Q: A leucine sits among arginines on a helix of small ribosomal subunit protein uS15, the target of a 65-residue minibinder.

The target sequence is: MTVSKERKAELTAEFGATPQDTGNPRVQVAILTERIRELTEHMKSHQKDFHTRRGLLMLVGRRRRLLSYIKKNDILEYRELIAKLGIRDNIQ

The starting binder is: GPVDVNLLLLRVYESMSRAVGRALGIRPEDVTDYLAATGDESPAVMRAMNDAMDAVMDAIRRSEQ

How are its mutants judged?

A: Each is built on the best design so far and compared with it. All structures and effects come from computed predictions of the interface, not from measurements.

Q: Binder Y13, in helix 1, rests against that leucine, target L57, along with V60, G61 and R64. Suppose Y13K were present. Would the binder be poorer?

A: Yes, it is predicted to be far poorer, with no reliable bound position. Lysine probably suits this patch badly, replacing a broad ring with a positive charge near target R64.

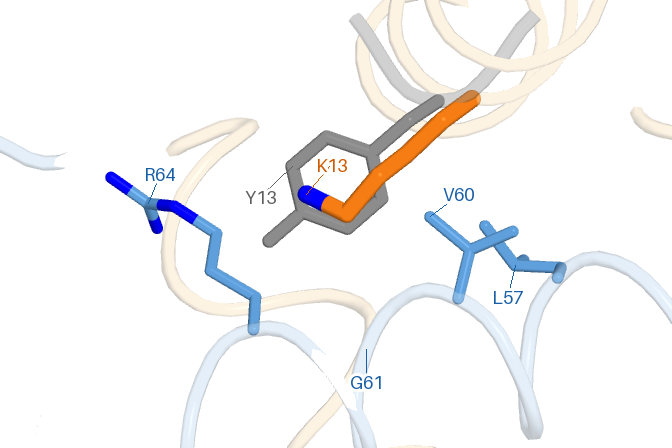
Y13K is shown with the old side chain gray, the new one orange, and target L57, V60, G61 and R64 blue. In every panel, a dashed line is a polar contact in that particular model; the discussion ignores those that don't recur across predictions.

Q: Binder M16, a turn along, also touches target L57. What happens with M16Y?

A: Predicted binding improves greatly, making this the best design so far. The tyrosine has the same partner, so the contacts alone don't explain the gain; its ring may cover the leucine more fully.

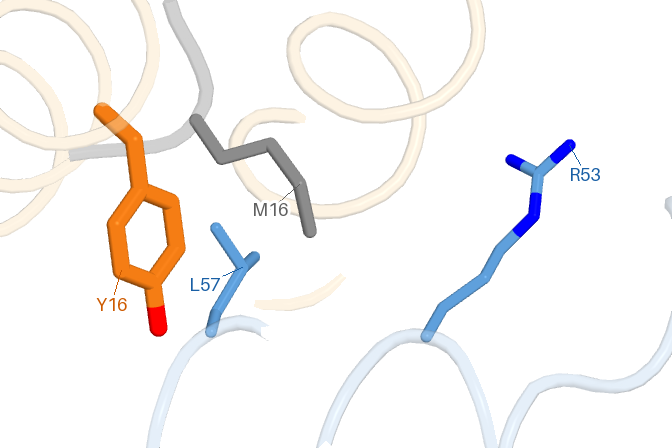
M16Y is shown with target R53 and L57.

Q: Binder M49, in helix 3, lies against target R54 and L57. Following M49V, how does the mutant compare?

A: It is predicted to bind comparably, so methionine stays. Valine keeps both partners and adds target R53, suggesting that a smaller hydrophobic residue suffices.

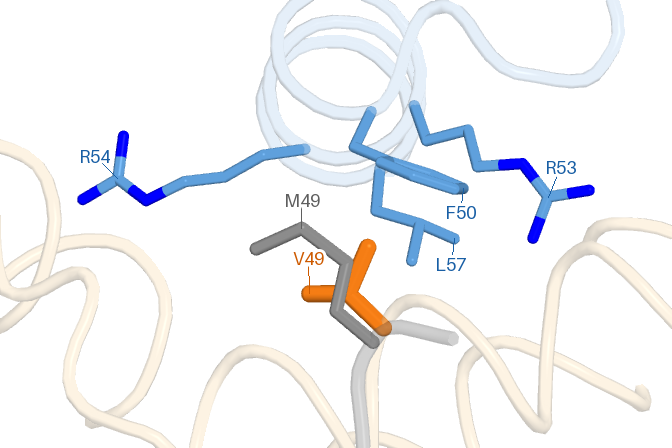
M49V is shown with target F50, R53, R54 and L57.

Q: Binder D4, in a loop, forms a salt bridge with target R88. Should I prioritize D4G?

A: No, predicted binding falls sharply, and the binder's placement becomes uncertain. Glycine removes the charge and loosens the backbone, probably releasing an anchor.

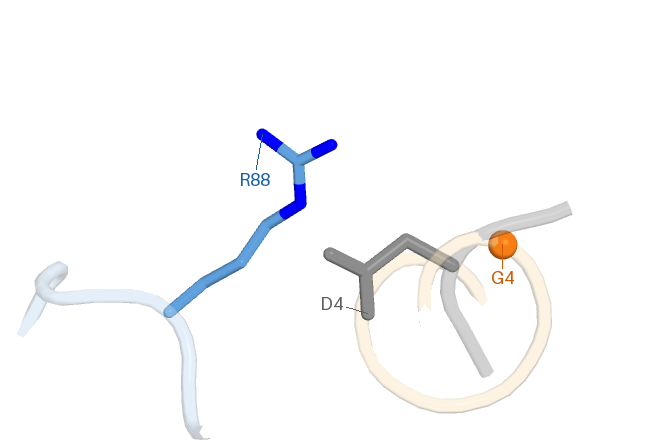
D4G is shown with target R88.

Q: Binder T32, in helix 2, touches target M58 and G61, while binder I60, in helix 3, touches target K44. Does T32D+I60L tend to improve or spoil binding?

A: Neither, by the predictions, and the pair is dropped. Leucine keeps the contact with target K44, while aspartate only grazes G61, R62 and R65. It forms no salt bridge, which may be why the added charge brings no evident benefit.

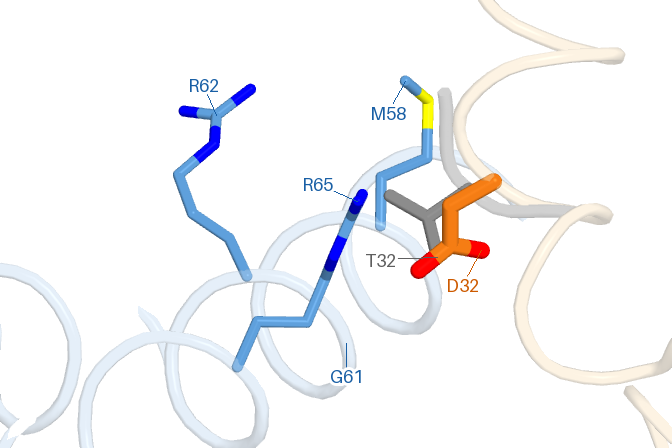
T32D is shown with target M58, G61, R62 and R65.

Q: Binder L35, in helix 2, meets target M58 and has a backbone hydrogen bond with R54. Would L35D hurt?

A: No real effect is expected, and leucine stays. Aspartate has no lasting target contact, but binder V12 and Y13 now meet target L57, and binder Y16 reaches target M58, perhaps compensating.

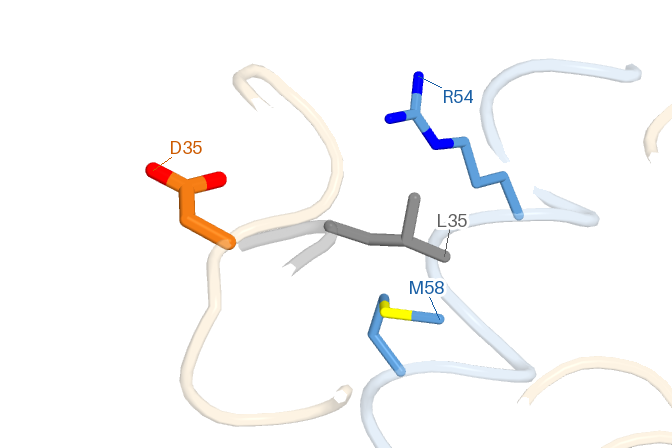
L35D is shown with target R54 and M58.

Q: In helix 3, binder M57 sits against target M43, K44 and Q47, and binder R61 hydrogen-bonds to that glutamine. Would M57F+R61E make a poorer binder?

A: Yes, a poorer one in the predictions. Phenylalanine keeps the methionine's partners, but glutamate loses hold of target Q47. The missing hydrogen bond is a plausible cause, though neither substitution is isolated.

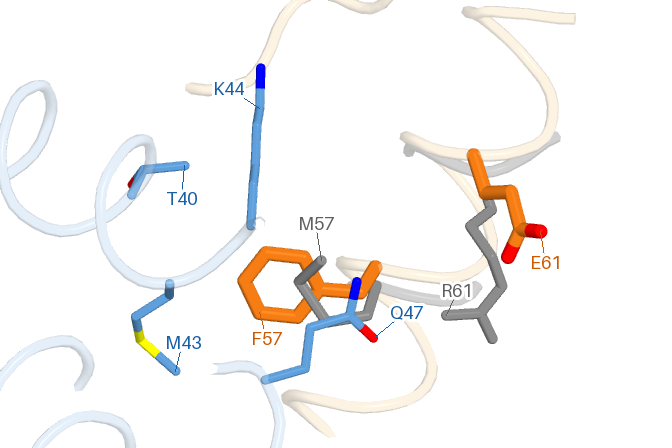
M57F+R61E is shown with target T40, M43, K44 and Q47.

Q: In helix 1, binder L7 touches target R88, and binder Y13 touches target V60, G61 and R64. What happens with L7P+Y13F?

A: Modelled binding deteriorates badly, and no dependable arrangement emerges. Proline may disturb the helix, or the tyrosine's hydroxyl may matter; this pair cannot separate the two.

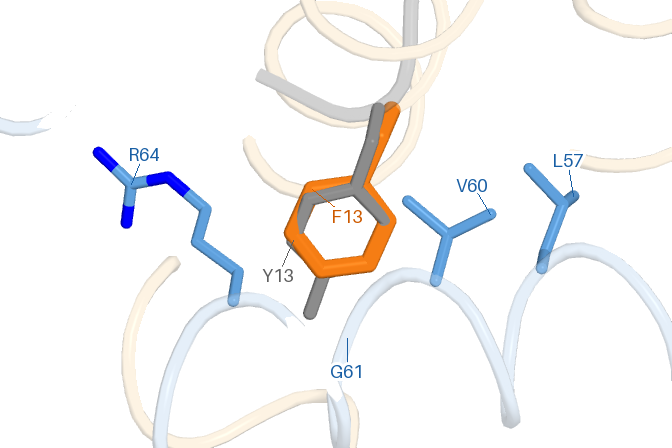
Y13F is shown with target L57, V60, G61 and R64.

Q: Binder D4 pairs with target R88, while binder E14, in helix 1, just brushes target R64 and N90. How does D4T+E14V compare with the best design so far?

A: It is predicted to bind far worse and cannot be placed with confidence. Both substitutions remove negative charge near arginines. Losing the aspartate could be enough, as D4G suggests, but E14V may contribute.

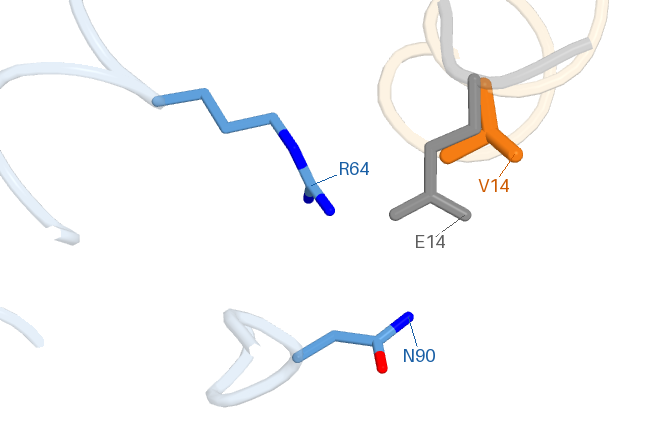
E14V is shown with target R64 and N90.

Q: Binder D33, in helix 2, makes a salt bridge with target R65. Does D33E deserve priority?

A: Not particularly; computed binding is about level, so aspartate stays. Glutamate keeps the bridge, suggesting that the flexible arginine accommodates either length of acid.

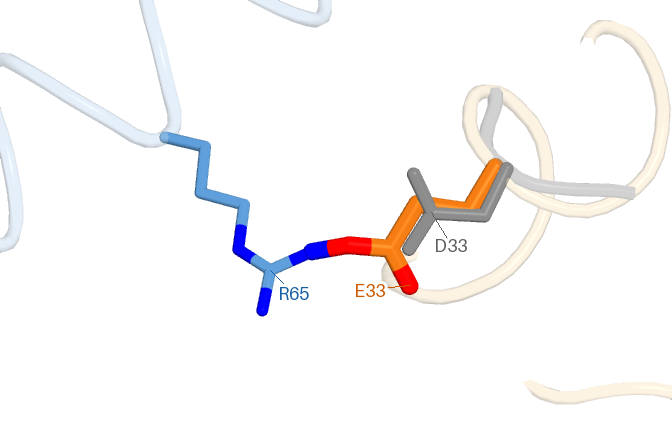
D33E is shown with target R65.

Q: Binder L7 leans on target R88, and binder A36, in helix 2, scarcely reaches target M58. Does L7E+A36L improve binding or spoil it?

A: It is predicted to spoil it severely. Glutamate touches target R88 without forming a salt bridge, and the new leucine meets target M58 and R62. Binder M53 loses target M43, but these changes don't clearly explain so large a drop.

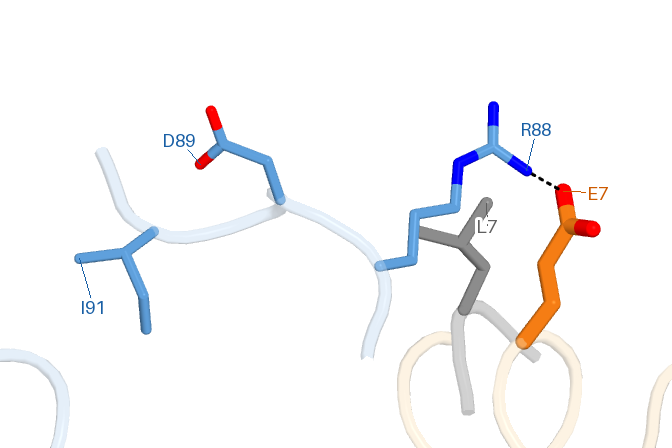
L7E is shown with target R88, D89 and I91.

Q: Binder E64, at the end of helix 3, forms a salt bridge with target K44. Would E64W hurt how the binder sticks?

A: Yes, it's predicted to hurt a lot. Tryptophan still lies against the lysine but cannot balance its charge, which probably accounts for some of the loss. Contacts with target F50, R54 and I87 also slip elsewhere.

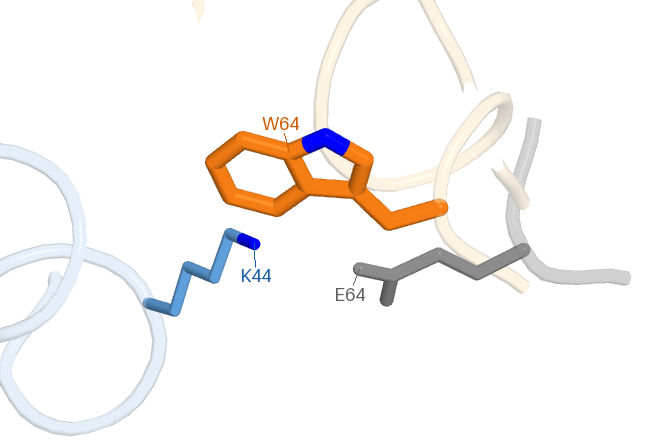
E64W is shown with target K44.

Q: Binder M53, in helix 3, nestles among target M43, R53, L56 and L57. Suppose M53Q were present. Would binding be poorer?

A: Yes, far poorer by prediction, with no trustworthy docking. Glutamine is similar in size, so the likely problem is burying a polar amide in largely hydrophobic surroundings.

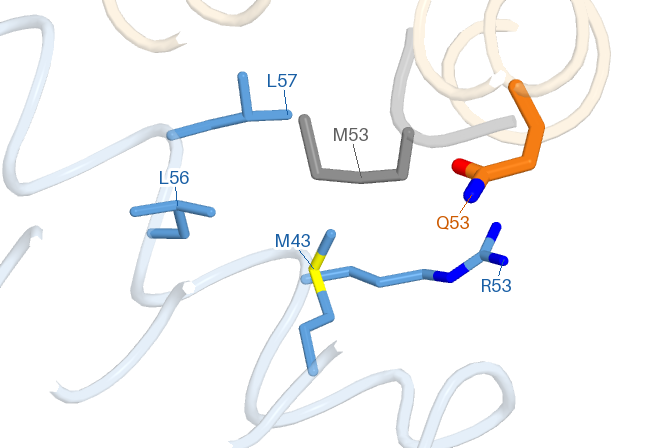
M53Q is laid onto the earlier design's pose, with target M43, R53, L56 and L57.

Q: Binder R11, in helix 1, has no consistent partner on the target. What happens with R11H?

A: Binding is expected to deteriorate greatly. Histidine skims target N90, while backbone hydrogen bonds with target R53 and R54 and a contact with F50 disappear elsewhere. The local contacts don't explain this; the effect may be indirect, since histidine favors helices less than arginine does.

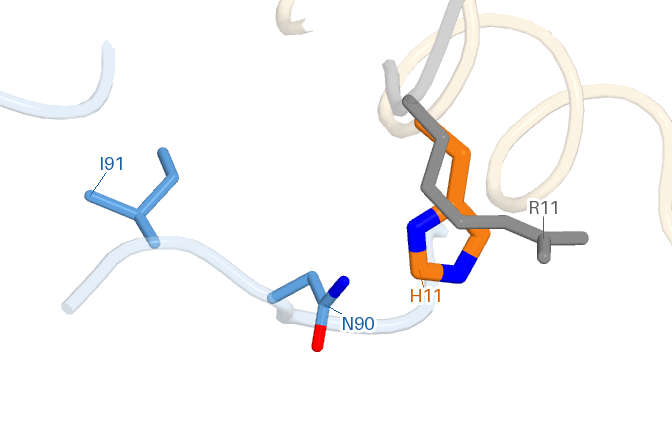
R11H is shown with target N90 and I91.

Q: Binder T32 touches target M58 and G61, and binder M46, in helix 3, touches target F50. Following T32L+M46I, how does binding compare?

A: It is predicted to be better, and this becomes the best design so far. Leucine keeps the threonine's partners and adds target R62 and R65, while isoleucine only grazes F50. The leucine's wider reach may help, but the gain belongs to the pair.

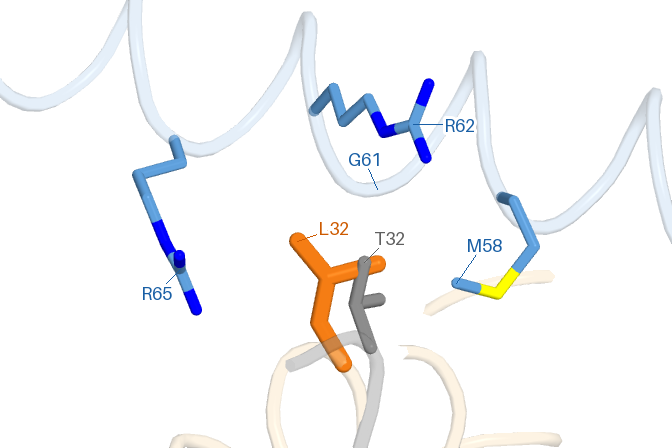
T32L is shown with target M58, G61, R62 and R65.

Q: Binder L32 now spans target M58, G61, R62 and R65. Should I prioritize L32E?

A: No, predicted binding falls. Glutamate keeps target G61 and forms a salt bridge with R65, but gives up M58 and R62. Hydrophobic coverage seems worth more here than another charge pair.

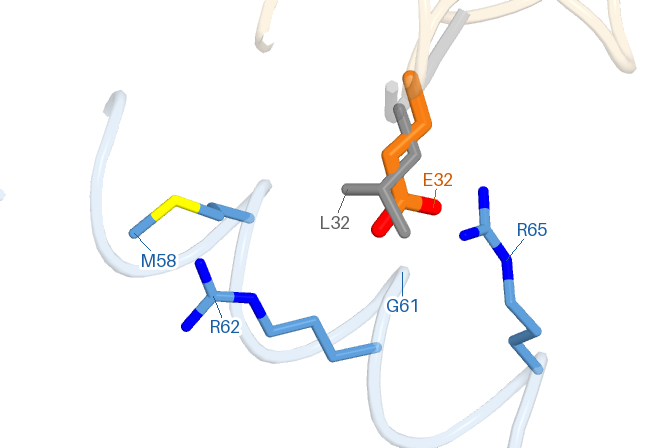
L32E is shown with target M58, G61, R62 and R65.

Q: With binder L32 on that same patch and binder D4 paired with target R88, does D4Q+L32Y tend to improve or spoil binding?

A: It spoils predicted binding badly, leaving the bound position unresolved. That fits the other mutants lacking the aspartate, although the bulky tyrosine may also crowd its patch.

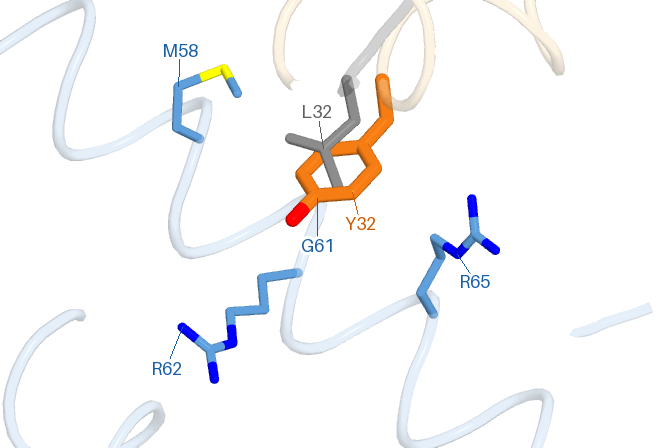
L32Y is shown with target M58, G61, R62 and R65.

Q: Binder V12, in helix 1, makes no sustained contact with the target. Would V12G hurt?

A: No, it's actually predicted to help, and this mutant becomes the best design so far. Glycine only brushes target L57, and binder N50 gains target F50, while some other contacts vanish. Glycine usually destabilizes helices, and the contacts offer no clear explanation; removing bulk may let neighboring residues settle differently.

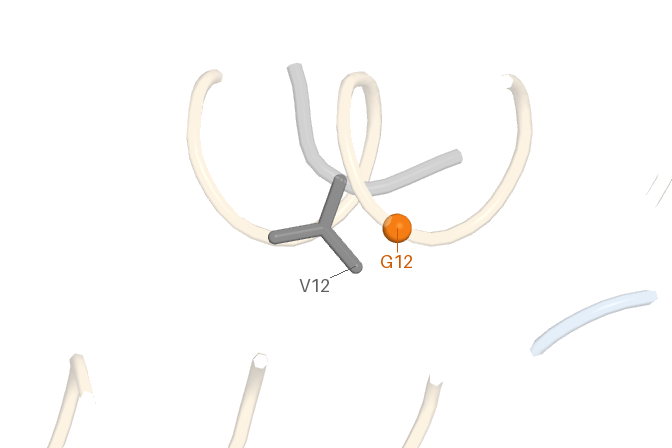
V12G is shown with no target residue near enough to draw.

Q: Binder Y13 covers target L57, V60, G61 and R64. Binder N50, in helix 3, touches target F50 and hydrogen-bonds to R53. Would Y13Q+N50W make a poorer binder?

A: Yes, it is expected to be poorer. Glutamine keeps the tyrosine's partners, now hydrogen-bonding to target R64, while tryptophan lies against target K48, F50 and R53 without the asparagine's hydrogen bonds. Binder E14 also loses a salt bridge with target R64. Those losses or the missing tyrosine ring could be responsible.

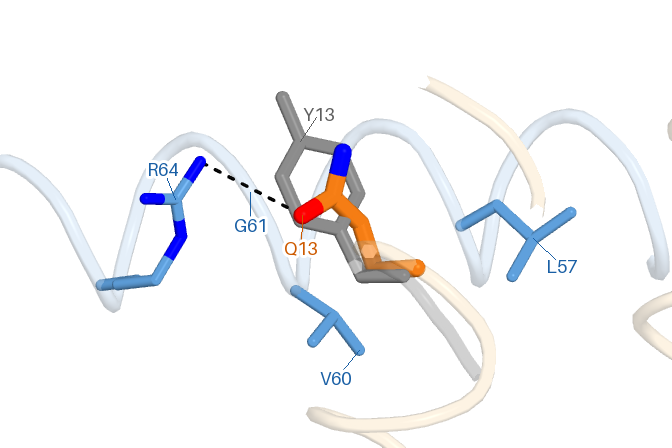
Y13Q is shown with target L57, V60, G61 and R64.

Q: Which design ranks highest overall?

A: The one carrying V12G+M16Y+T32L+M46I. It is predicted to bind far better than the starting binder, with a confidently modelled interface.

Its sequence is: GPVDVNLLLLRGYESYSRAVGRALGIRPEDVLDYLAATGDESPAVIRAMNDAMDAVMDAIRRSEQ

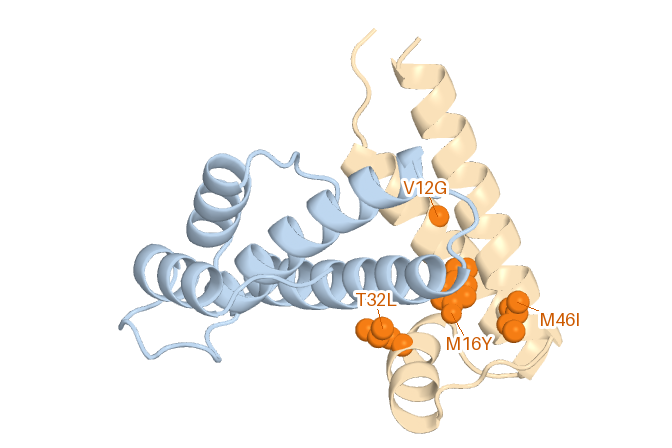
The whole final complex is shown with the target pale blue, the binder pale orange, and side chains that differ from the start as orange spheres.

Q: What does this target want from a binder?

A: The predictions favor a hydrophobic center over target L56, L57 and V60, supplied by binder L9, Y13, Y16, M49 and M53. Tyrosine is preferred at binder positions 13 and 16, and methionine over glutamine at 53, while 49 also accepts valine. Leucine suits position 32, beside target M58, and glycine outranks valine at 12.

Around that center, they favor acids facing the target's positive residues: binder D4 by target R88, E14 by target R64, either acid at 33 by target R65, D54 by target R53, and E64 by target K44. Single substitutions support D4 and E64 most directly. Binder N50 and R61 add hydrogen bonds, and R11 is worth keeping despite having no steady partner.

The predictions argue against removing those acids, putting lysine at 13, or trading the leucine at 32 for a salt bridge. Proline in helix 1 and extra bulk at 36 or 50 also look risky, though each appears only alongside another substitution.